A tyrosine in a loop just past a helix is the landmark of this site on a VapC family toxin, from a type II toxin-antitoxin system of Bacteroidota. The binder was a nanobody, numbered here sequentially along its chain. All structures and binding outcomes were computed, not measured.

Target: MHIIDSNIIIYSANPKLSFLRQYFTSANHCVASISIIEVLGYYKLDAADKKYFDALLKYVTIIPLTDIIIHEAVAIRQANNLTLADSIIAATAITSHAELITRNTGDFKNIKKLKVVNPFKE

Starting nanobody: QVQLQESGGGLVQAGGSLRLSCAASGSSVRFVIFGWYRQAPGKEREQVAGINGAGITAYADSVKGRFTISRDNDTVYLQMNSLKPEDTAVYYCAATVRNRRYGGYNEQYWGQGTQVTVSS

That tyrosine, the target's Y59, initially lay against R30 and V32 of the binder's CDR1. CDR2 covered the target's R21 to T25, while CDR3 hydrogen-bonded to the backbone between L57 and I62.

The first design changed A to V at position 58 in CDR2, and was predicted to underperform the starting nanobody by a wide margin. The alanine had sat against the target's Q22 and T25, and with valine the complex could not be modelled reliably. There was probably no room for a branched side chain.

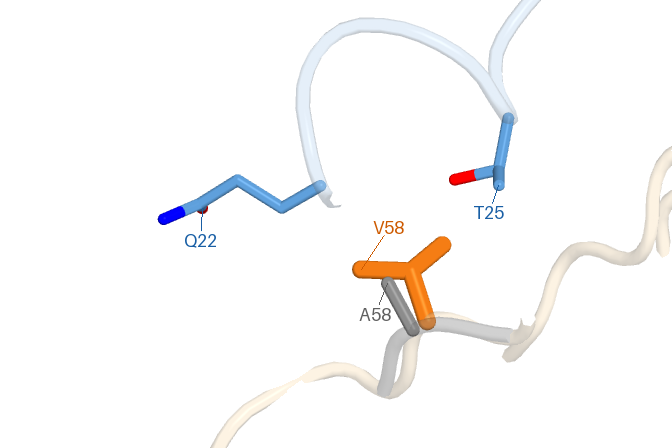
A to V at position 58 beside the target's Q22 and T25, with the old side chain gray, the new one orange and target residues blue. The close-ups each come from a single predicted structure, whose polar contacts are dashed; the description keeps to bonds found in a majority of the models.

I to S at position 56, also in CDR2, was computed to be roughly affinity-neutral. Isoleucine had touched the target's R21 and T25, whereas serine reached only R21. New contacts from the binder's I33 and N52 to Y59 may have offset this and other losses. The isoleucine stayed.

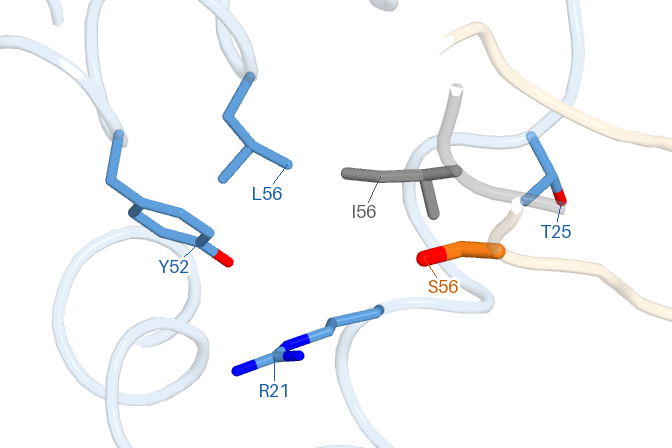
I to S at position 56, with the target's R21, T25, Y52 and L56.

Next came G to L at position 50 in CDR2 with N to S at position 106 in CDR3. Versus the best design so far, still the original, the pair was predicted to bind far worse, with no dependable placement. G50 had grazed the target's T25, and N106 had touched T61 and hydrogen-bonded to the I62 backbone. Either crowding or a lost bond could have been responsible.

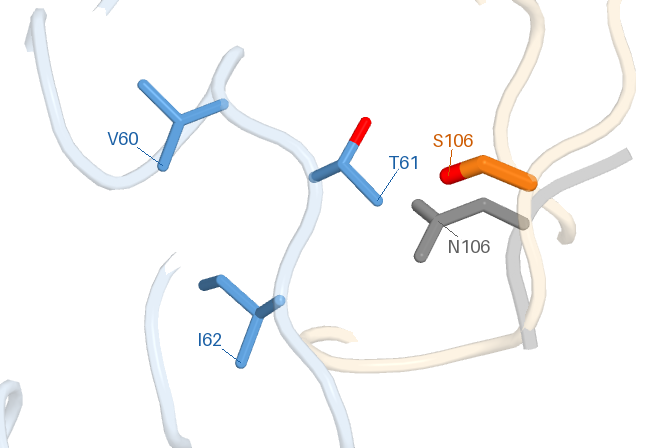
N to S at position 106, with the target's V60, T61 and I62.

Y to L at position 102 in CDR3 about matched the original in predicted binding and was not kept. The tyrosine had rested on the target's I36 and I62, while leucine found no stable partner. The binder's I56 meanwhile gained the target's Y52 and L56, perhaps compensating.

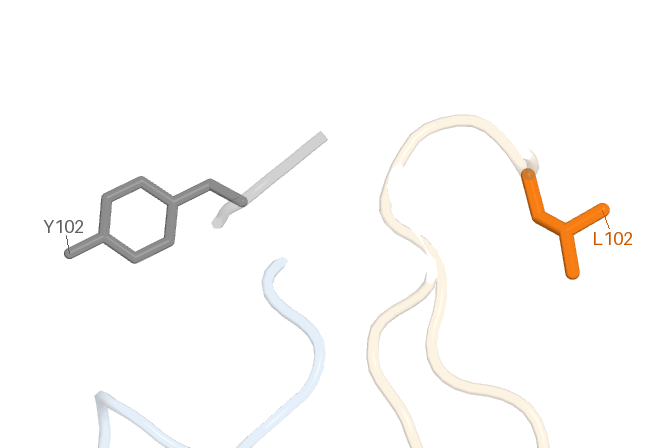
Y to L at position 102, with the old binder overlaid on the new pose and no target residue near enough to draw.

F to L at position 31 in CDR1, together with G to S at position 50, was strongly affinity-reducing in the calculation. The original residues had only brushed the target's Y59 and T25, respectively, yet no convincing complex emerged. Such slight contacts did not explain the result.

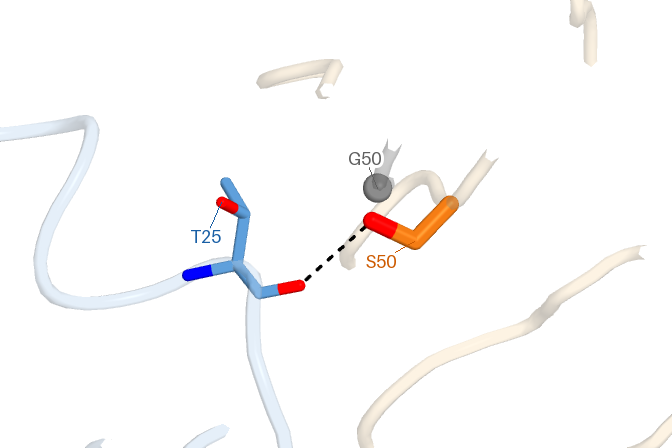
G to S at position 50, beside the target's T25.

With Y to N at position 102 and N to Q at position 106, the nanobody was expected to bind about as well as the original, which was retained. Position 102 lost its hydrophobic contacts, and the longer glutamine hydrogen-bonded to the target's T61 in place of the I62 backbone. This part of CDR3 seemed able to rearrange at little cost.

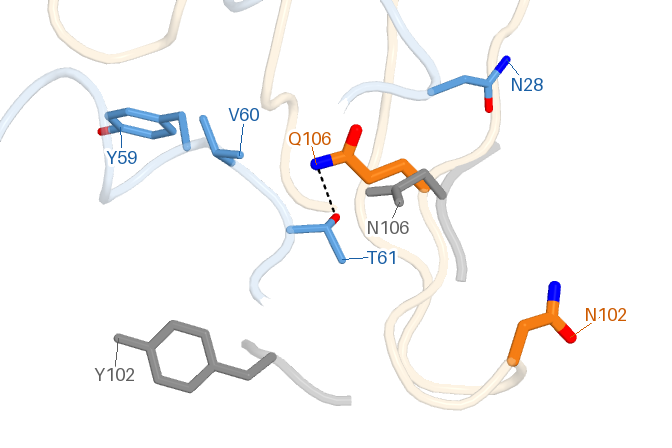
Y to N at position 102 and N to Q at position 106, with the old binder overlaid on the new pose, near the target's Y59, V60 and T61.

I to F at position 56 was predicted to outperform the original. Phenylalanine kept the contact with the target's R21 and exchanged T25 for Y52 and L56. The ring plausibly spanned the gap between two helical segments, burying nonpolar surface on both sides. This became the best design so far.

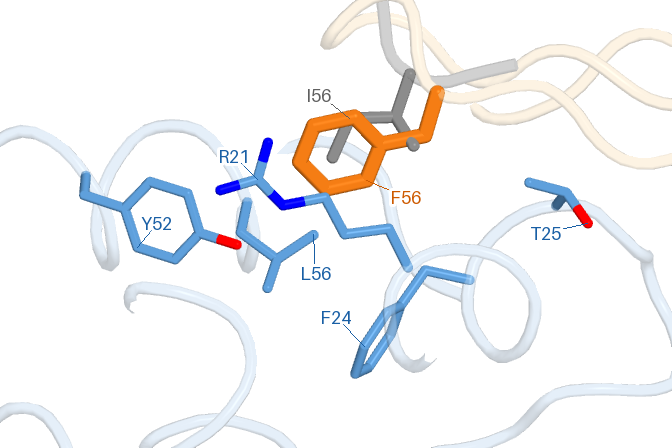
I to F at position 56, among the target's R21, F24, T25, Y52 and L56.

On that background, G to P at position 53 in CDR2 was a computed affinity-reducing change. Proline pressed against the target's Y59, which glycine had hardly reached, and CDR3 gained a backbone hydrogen bond to I62. However, the binder's R30 let go of K58 and Y59, and V32 of V60. Stiffening one loop may have unseated its neighbor.

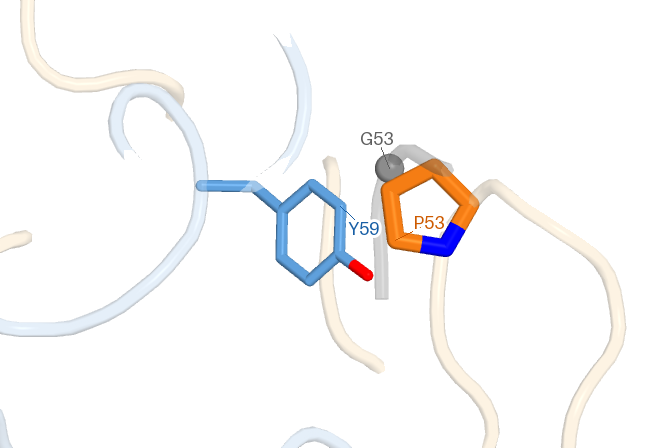
G to P at position 53, beside the target's Y59.

Versus the best design so far, A to V at position 58, now alongside F56, was predicted to bind far worse. The alanine's fit against the target's Q22 and T25 again gave way to an uncertain model, reinforcing the impression of a tight space.

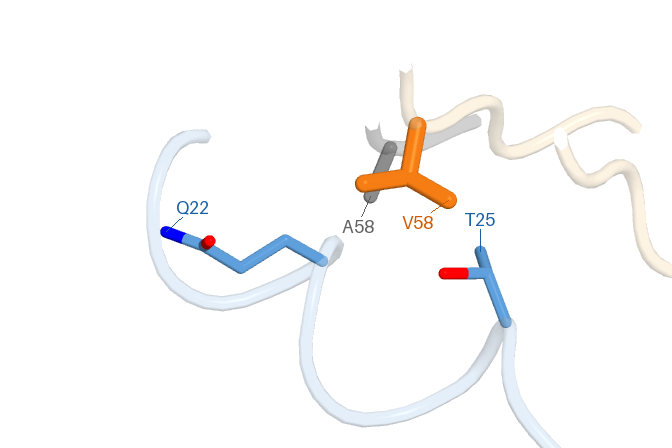
A to V at position 58, with the target's Q22 and T25.

F to V at position 56 fell far short of the best design so far in modelled binding. The ring's contacts with the target's R21, Y52 and L56 gave way to no trustworthy arrangement. Valine was presumably too short to bridge them, so hydrophobicity alone did not suffice.

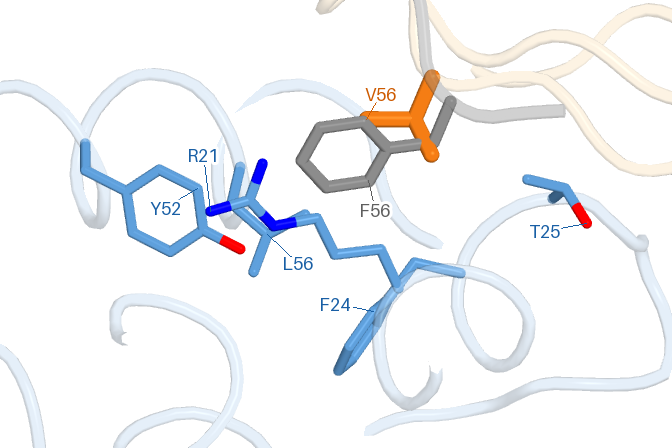
F to V at position 56, with the target's R21, Y52 and L56.

F to E at position 56 was predicted to reduce affinity sharply, and also left the binding mode unresolved. Glutamate might in principle pair with the target's R21, but it replaced the ring with a charge beside Y52 and L56, where shedding water would likely be costly.

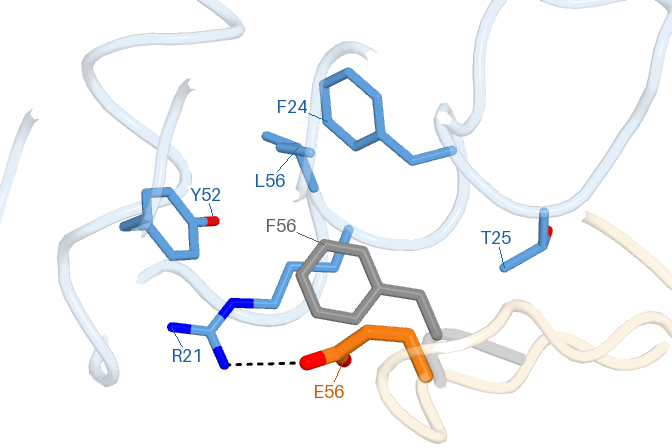
F to E at position 56, with the target's R21, Y52 and L56.

With F to A at position 56, the nanobody was expected to bind far worse than the best design so far. Alanine still touched the target's R21 but lost Y52 and L56, supporting the value of the ring's reach. The contacts did not explain why alanine, like serine earlier, allowed a defined complex when valine did not.

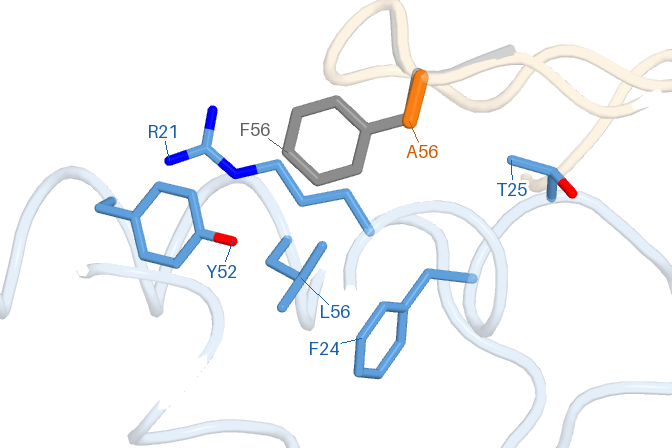
F to A at position 56, with the target's R21, Y52 and L56.

I to F at position 33 in CDR1, paired with I to V at position 51 in CDR2, greatly underperformed the best design so far in the prediction. I33 had nestled against the target's T25 and S26, and I51 had skimmed T25. The mutant could not be placed with confidence. A ring at 33 may have been too bulky, though neither mutation was tested alone.

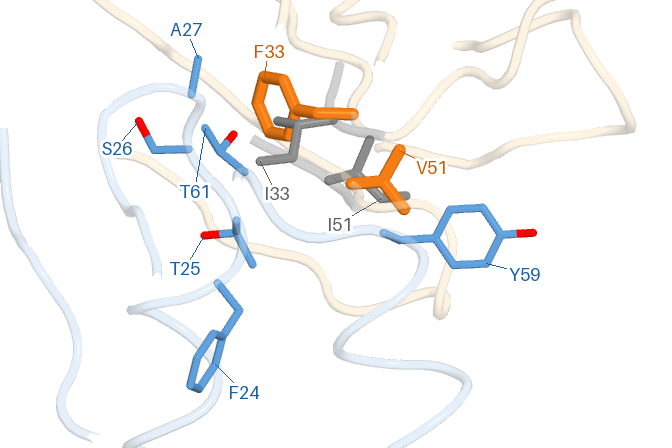
I to F at position 33 and I to V at position 51, near the target's F24, T25, S26 and Y59.

V to T at position 32 in CDR1 was close to neutral for computed affinity and was not adopted. Threonine, similar in shape but polar, kept the target's Y59 and lost V60. The binder's R30 also disengaged, but I33, N52 and the A54 backbone all picked up Y59, apparently an even trade.

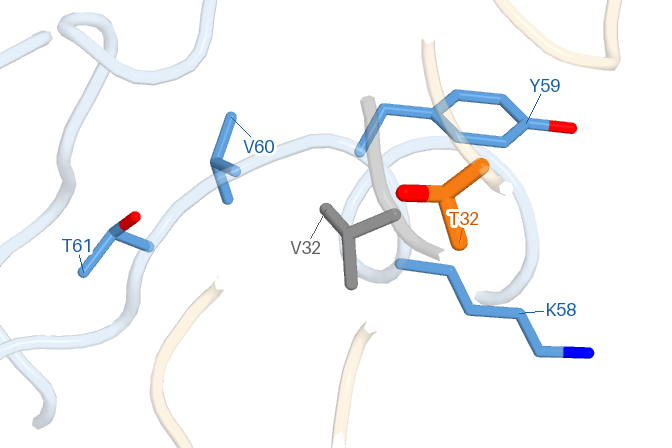
V to T at position 32, with the target's K58, Y59, V60 and T61.

Versus the best design so far, N to D at position 52 with A to G at position 58, both in CDR2, was predicted to bind far worse and gave no credible complex. N52 had hydrogen-bonded to the target's F24 backbone, and aspartate lacks its amide donor. Glycine also removed the methyl group facing Q22 and T25. The two effects could not be separated.

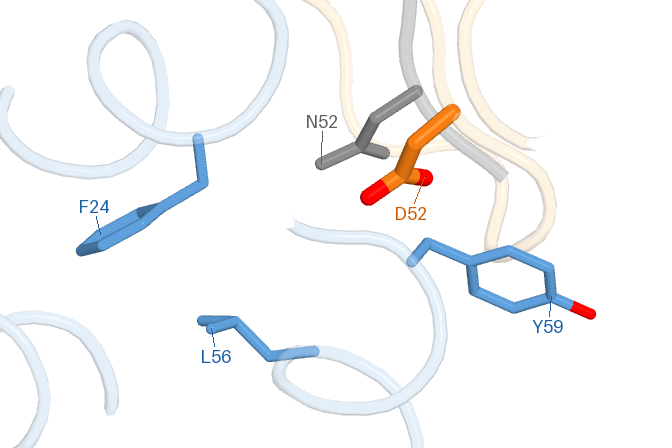
N to D at position 52, with the target's F24, L56 and Y59.

A to V at position 54 in CDR2, with Y to R at position 105 in CDR3, was predicted to outperform the best design so far by a large margin, and replaced it. In the F56 background alanine had only grazed the target's Y59, whereas valine fitted against A55, L56 and Y59. Neither residue at 105 held a steady contact here. That made nonpolar packing by valine the likelier cause, although no design isolated it.

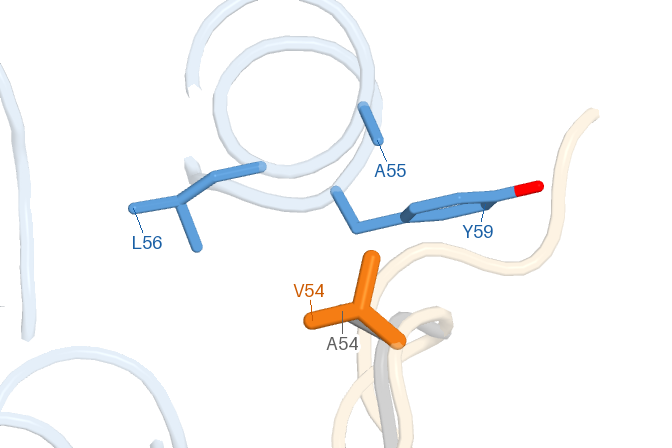
A to V at position 54, with the target's A55, L56 and Y59.

G to Y at position 50, added to that design, was a strongly affinity-reducing change by prediction. Glycine had just skirted the target's T25, and with tyrosine no reliable complex was found. Every design with a side chain here had fared badly, suggesting a lack of space or a backbone that needs glycine.

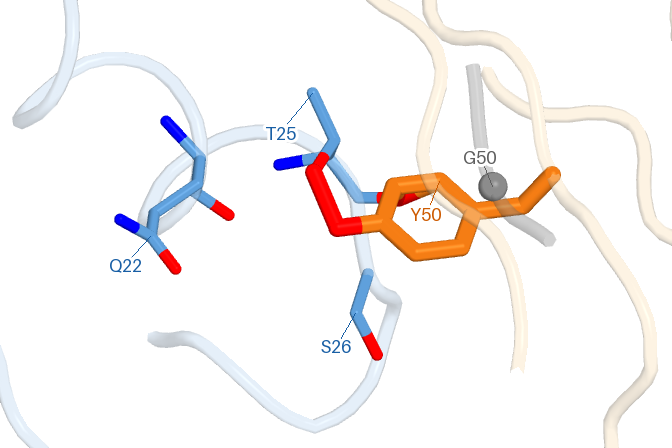
G to Y at position 50, with the target's Q22, T25 and S26.

The best design overall carried V54, F56 and R105. It had a confidently modelled interface and was predicted to bind far better than the starting nanobody.

Final nanobody: QVQLQESGGGLVQAGGSLRLSCAASGSSVRFVIFGWYRQAPGKEREQVAGINGVGFTAYADSVKGRFTISRDNDTVYLQMNSLKPEDTAVYYCAATVRNRRYGGRNEQYWGQGTQVTVSS

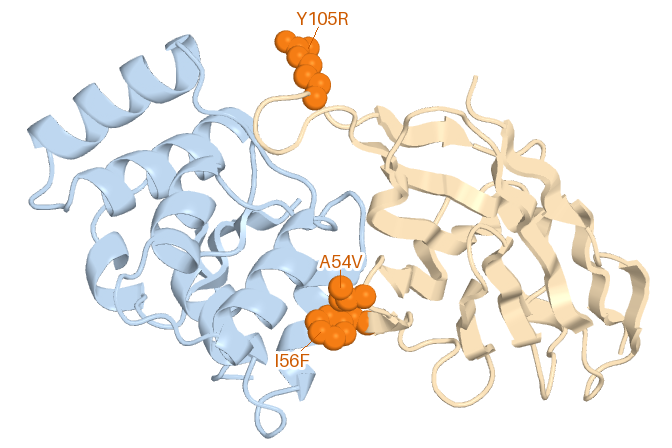
The final complex, with the target pale blue, the binder pale orange and the mutated side chains as orange spheres.

For this target, the predictions favor a CDR2 that covers the nonpolar patch around its L56. They favor phenylalanine at binder position 56, spanning the target's R21, Y52 and L56, and probably valine at 54, against A55, L56 and Y59. Facing the target's T25, they favor staying small, with glycine at 50 and alanine at 58.

Around this core, the binder's Q47, N52 and R98 supplied hydrogen bonds, mostly to target backbone, while R30, V32 and I33 added packing, though their individual worth was not established. Positions 32, 102 and 106 tolerated some polar substitutions without predicted gain. The predictions argue against short or acidic replacements for F56, proline at 53, and added bulk at 50 or 58.